Engineer: A phenylalanine sits on a strand of our target, a bacterial Mrr-domain protein annotated as a type IV restriction endonuclease.

The target sequence is: MKSTRVPNEMESRAAEALDALLHSVSSIKTRDIKFQPAHRKTDILADINVFGKNHKLVCSVADGQPDGVKKALDKLRTSADSKKGDATPVLITSHLSAQDRAMCEERRVGFLDLEGNARLVVDEIFIGKRSVGSAAPAHHRSATSLPA

The starting 67-residue minibinder is: SEEKKKIRKIFRELIKLVSNQDDPLDEETYEKLKKYKEEYKDYIIINFDELDREKGGYIVIIIPIEQ

Co-folded model of the target and the binder:
């Protein structure tokens, strides 16, 4: 990465989730995902190719604090990077309530949470995903001993 | 153009259909997506996967066809 700052844990998880979502869409090629310098209002920039056209996802990562989503959305609204014509603003956080999703839709901001829920419109491609609940099938702590 | 207007209208209608499903897509919505996939096949590619509807998983990808 060309950025010298160390991402916090939430930013690292956000970048991993974004990368996984983008790789699940065969029409999208991920060219780069990088952490923005600390002086920028937004946290993550993804350079992608959609049907042969270059596009940018400008992402703000919200923490779990009560106003975290609103603060992240304000950062996206005021960011110069998110106002470019080939840029799509995206909110990333651990959990999105229905109210949070509605705010993103009203502001034309894509969203992604760490539970696998997502909604993006990129150059008129719509991606909508809802997770298979939070339950992992059987939280087997260990596969080393199935008791007889 | 008129063709682009038609495509945008179809795209918005499909997004609205999916966005009204905050929970797992119900059977009626899945049947509509299958119908629209065939009906609009000259204008839009609709790819969707039924991950596990009992647990609320799905993925829907809607891609306009460029002329």

How do they meet?

Analyst: All structures and binding outcomes here are computed, with nothing measured experimentally. That phenylalanine, target F126, lies against F11, I15 and V18 of the binder's first helix. The binder's second strand pairs with the target backbone at F126, G128 and R130. Mutations are always the binder's, and residues numbered above 67 are the target's.

Engineer: In that strand, I62 touches F126 and hydrogen-bonds to its backbone. What does I62M do?

Analyst: It ranks about the same, so the starting design remains the current lead. Methionine keeps both interactions, suggesting that another flexible hydrophobic side chain can serve.

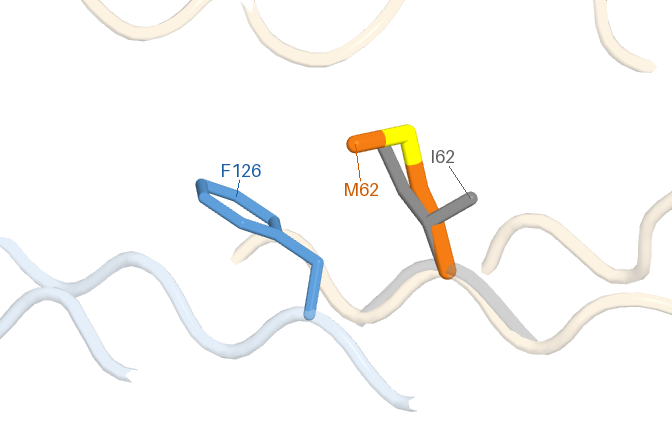
I62M beside target F126, with old side chains gray, new ones orange and target residues blue. Each close-up shows one of several predicted models, with close polar atoms joined by dashes; the description keeps to bonds found in a majority of the models.

Engineer: What about G56L, G57Q and Y58R? The loop glycines graze the target around R130 and V132, while Y58 rests against R130 and pairs with its backbone.

Analyst: The variant underperforms in silico, with no reliable placement. Arginine may be repelled by R130, or the loop may lose useful flexibility.

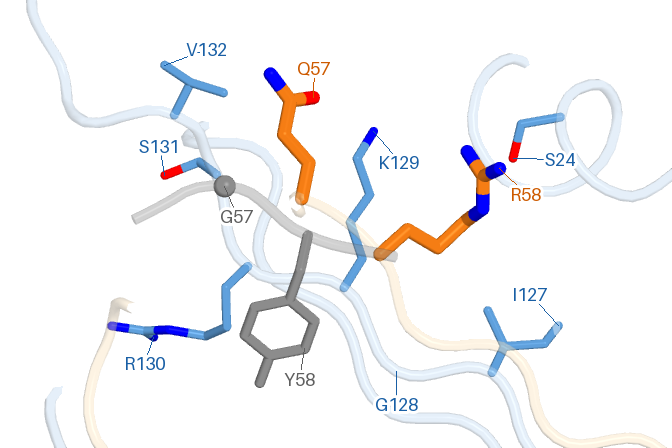
Y58R and G57Q near target K129, R130 and V132.

Engineer: I63 nestles against target F51 and I125. And I63V?

Analyst: Predicted affinity is essentially unchanged, so it isn't kept. Valine reaches both partners, apparently making the extra carbon dispensable.

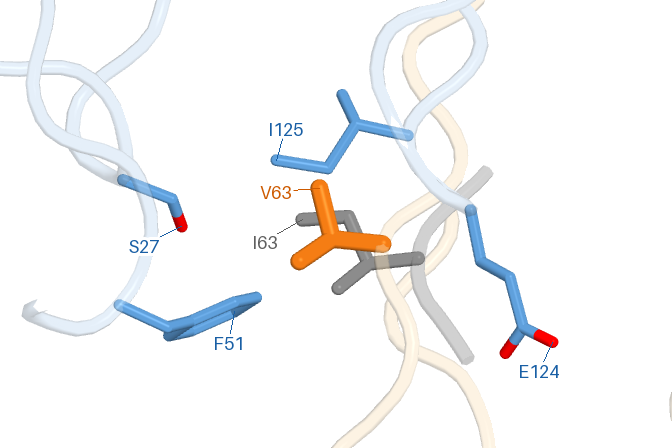
I63V beside target F51 and I125.

Engineer: Take G56I alone, at the glycine brushing R130 and V132.

Analyst: It ranks worse, and its position on the target is uncertain. A side chain branched so near the backbone may strain this loop.

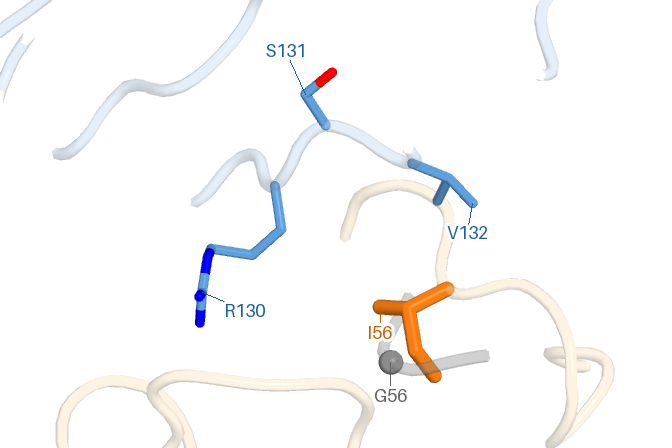
G56I near target R130, S131 and V132.

Engineer: D23 lightly touches R130, and V60 pairs with the backbone of G128. How do D23N and V60Y fare?

Analyst: They give a poorer predicted binder with no dependable pose. Tyrosine may crowd the paired strands, or the lost charge near R130 may matter.

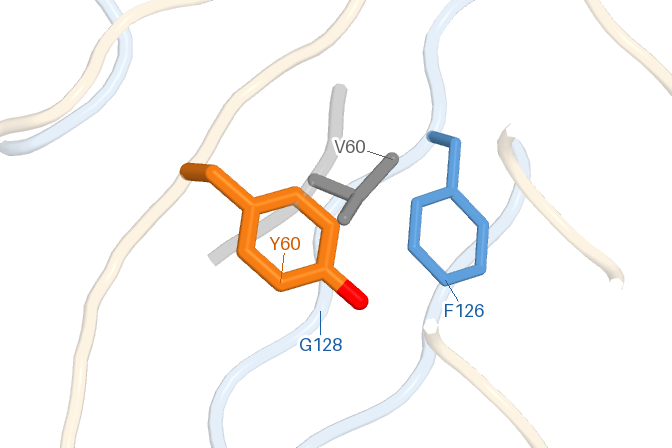
V60Y beside target F126 and G128.

Engineer: Consider D52L, Y58W and I61P. D52 skims V132, Y58 lies along R130, and I61 touches target V25.

Analyst: Predicted affinity decreases, and no clear arrangement emerges. Proline is my suspect, since it lacks the amide hydrogen a regular strand uses, but it isn't isolated here.

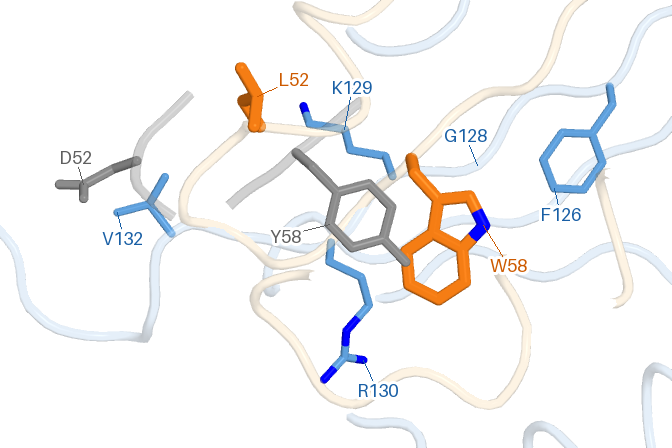
Y58W and D52L near target R130 and V132.

Engineer: What happens with I62E, at the isoleucine against F126?

Analyst: This underperforms in silico, without a trustworthy pose. Burying a carboxylate beside an aromatic ring probably costs too much lost hydration.

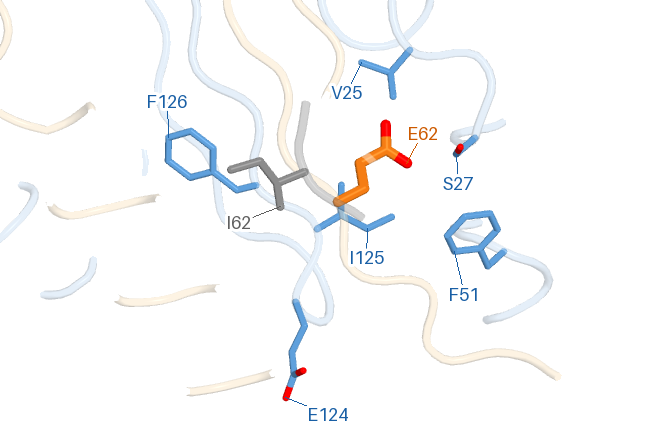
I62E near target I125 and F126.

Engineer: Now R8E, F11Y, D22F and K55V. R8 forms a salt bridge with E124, and F11 touches V121, E124 and F126. D22 grazes R101 and R130, while K55 meets V132.

Analyst: The combination ranks worse and has no convincing placement. R8E replaces attraction to E124 with likely repulsion, though any of the four could contribute.

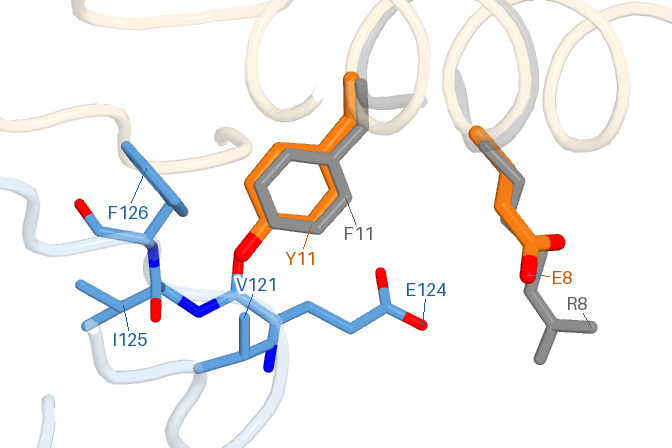
F11Y and R8E near target V121, E124 and F126.

Engineer: How about D52V, G56W, Y58Q and I62Y? D52 and G56 brush V132, G56 also skims R130, and Y58 and I62 pair with R130 and F126.

Analyst: The ranking holds about level, leaving the current lead unchanged. The binder shifts, so that G57 pairs with R130 and I59 with G128. W56 leans on R130, Q58 hydrogen-bonds to target S24, Y62 meets target F51 and I125, and V52 makes no lasting contact. The strand seems to slide into another register, which may explain how position 56 accepts bulk here.

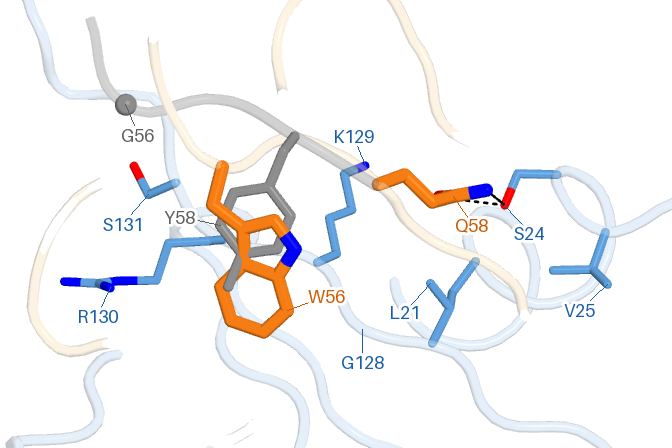
Y58Q and G56W near target S24 and R130.

Engineer: P64 rests against E124 at the strand's end. What comes of P64I?

Analyst: It is a far better predicted binder and becomes the current lead. Isoleucine keeps that contact and adds a backbone hydrogen bond with E124. Replacing proline supplies an amide hydrogen, which probably lets the pairing extend.

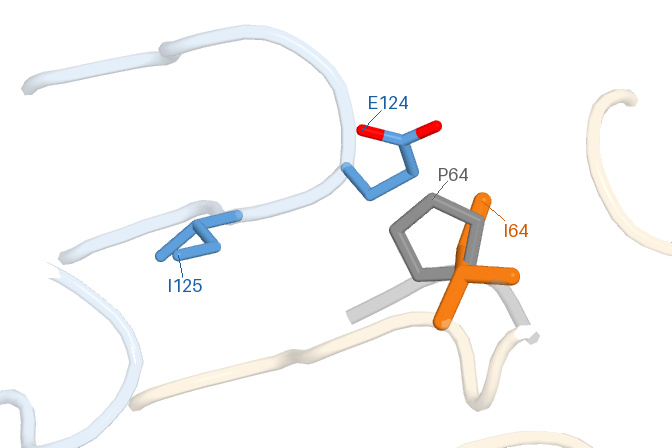
P64I beside target E124 and I125.

Engineer: On that background, F11 touches E124, I125 and F126, while E66 has no consistent partner. What of F11L with E66Q?

Analyst: Predicted affinity decreases sharply, and the pose becomes unreliable. Leucine may fail to fill the ring's space, although E66Q clouds the attribution.

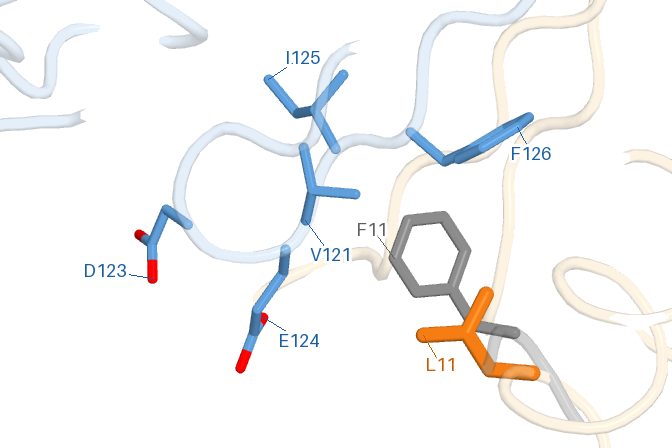
F11L near target E124, I125 and F126.

Engineer: What about K55R, Y58F and I62L? K55 touches V132, Y58 lies along K129 and R130, and I62 meets F126.

Analyst: Together they outperform the current lead in silico and replace it. F58 and L62 keep their backbone pairing, while R55 still touches V132 and adds a backbone hydrogen bond with G133. The pose shifts, bringing binder L25, Y30 and E50 to R141 but breaking D23's salt bridge with R130. The new contacts may explain the gain, though no single mutation can claim it.

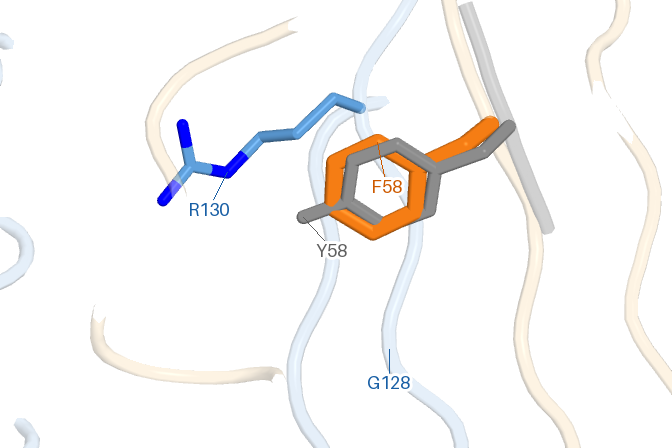
Y58F beside target G128 and R130.

Engineer: D23 now touches R130 and A135, hydrogen-bonding to the latter's backbone, and binder L51 touches V132. How do D23E and L51V do?

Analyst: The pair ranks far worse. Neither new residue holds a contact, the binder moves, and the R141 interactions vanish, despite a new salt bridge from D22 to R101. Glutamate may be too long for aspartate's hydrogen bond.

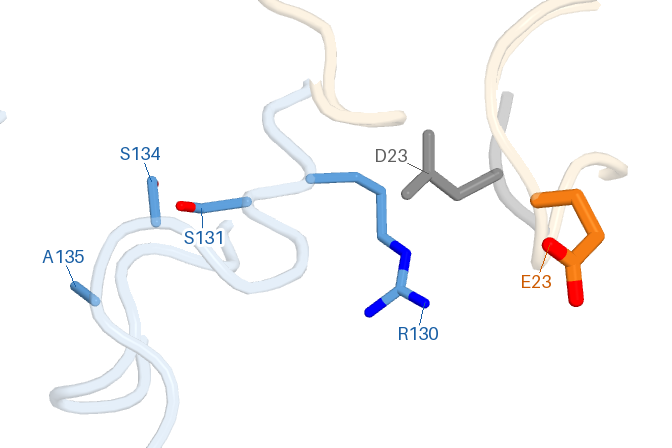
D23E near target R130 and A135.

Engineer: And P24F with L51V? P24 skims A135 and A136, and L51 sits against V132.

Analyst: Predicted affinity increases, making this the current lead. F24 settles against A136, plausibly covering more nonpolar surface, and V51 retains V132. Since L51V is tolerated here, D23E looks the likelier cause of the previous drop.

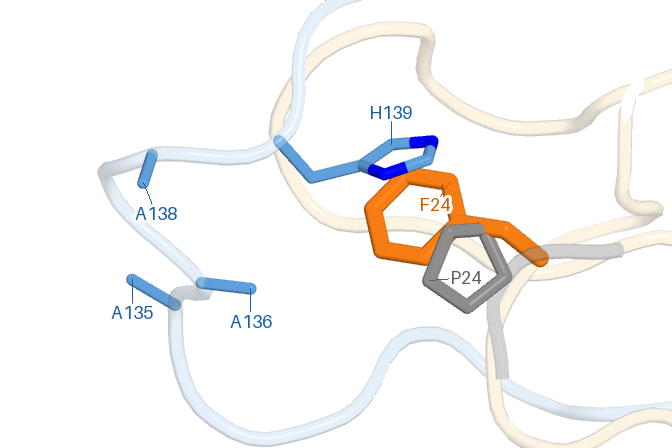
P24F near target A135, A136 and H139.

Engineer: F58 lies against R130 and pairs with its backbone. Does F58W change anything?

Analyst: It ranks much the same, so phenylalanine stays. Tryptophan also reaches G128 and K129, but those extra contacts bring no evident benefit.

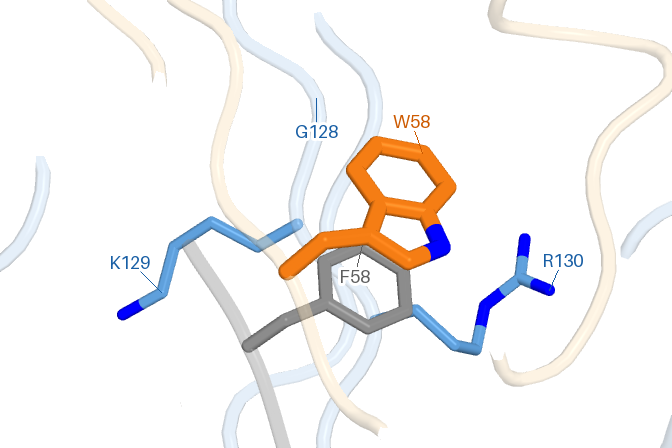
F58W beside target G128, K129 and R130.

Engineer: Consider D22E, K32L, I59E and E66Q. D22 has a salt bridge and a backbone hydrogen bond with R130, and I59 touches K129. K32 has no regular target partner, and E66 sits near the like-charged E124.

Analyst: This is a better predicted binder and takes over as the current lead. E22 bridges to R101 while keeping the hydrogen bond to R130, and E59 adds a salt bridge with K129. Q66 hydrogen-bonds to E124 and touches target F51, while L32 remains unengaged. Better charge matching probably helps, though the contributions can't be separated. E66Q's presence here also points to F11L as the earlier liability.

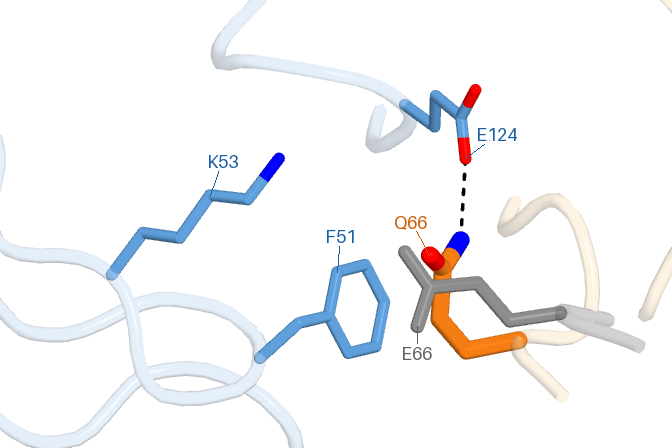
E66Q near target F51 and E124.

Engineer: What about F58M and Q66M? F58 lies on R130, and Q66 engages E124 and target F51.

Analyst: They underperform in silico and are dropped. M58 preserves the R130 contacts, but M66 loses its partners and R55 leaves V132, even as D23 regains its salt bridge with R130. Losing glutamine's hydrogen bond or phenylalanine's flat face could be responsible.

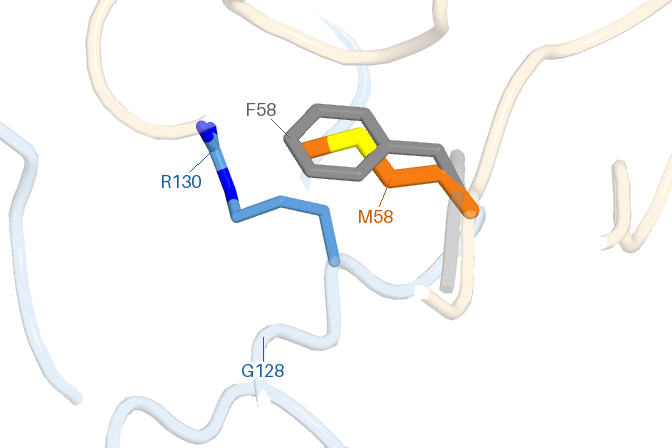
F58M beside target G128 and R130.

Engineer: Which design comes out best overall?

Analyst: The one carrying D22E, P24F, K32L, L51V, K55R, Y58F, I59E, I62L, P64I and E66Q. It ranks far better than the start, with a confidently predicted interface in which F24 now rests against H139.

Its sequence is: SEEKKKIRKIFRELIKLVSNQEDFLDEETYELLKKYKEEYKDYIIINFDEVDRERGGFEVILIIIQQ

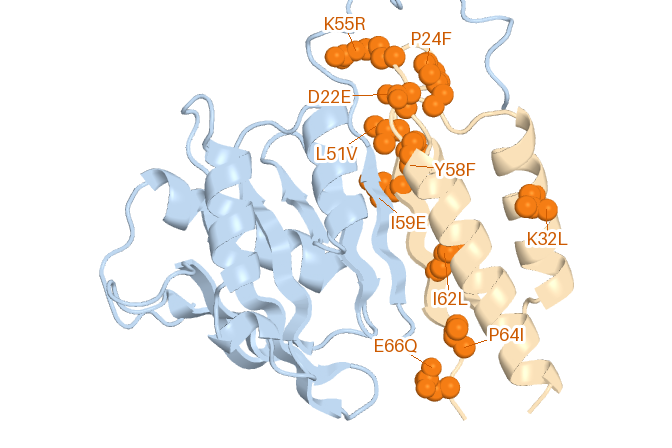
The final complex, with the target pale blue, the binder pale orange and side chains differing from the start as orange spheres.

Engineer: So what does this target want from a binder?

Analyst: The predictions favor a strand at binder positions 58 to 64, paired with the backbone of R130, G128, F126 and E124, with isoleucine rather than proline at 64. They favor hydrophobic residues around F126, namely F11, I15, V18, V60 and L62, and an aliphatic residue at 63 against target F51 and I125. Aromatic rings appear to suit 58 and 24.

Around that core, the preferred designs match charges: R8 and neutral Q66 at E124, E22 at R101, and E59 at K129. The predictions argue against glutamate at 62 and isoleucine at 56. More tentatively, they discourage proline within the strand, shrinking F11 and lengthening D23.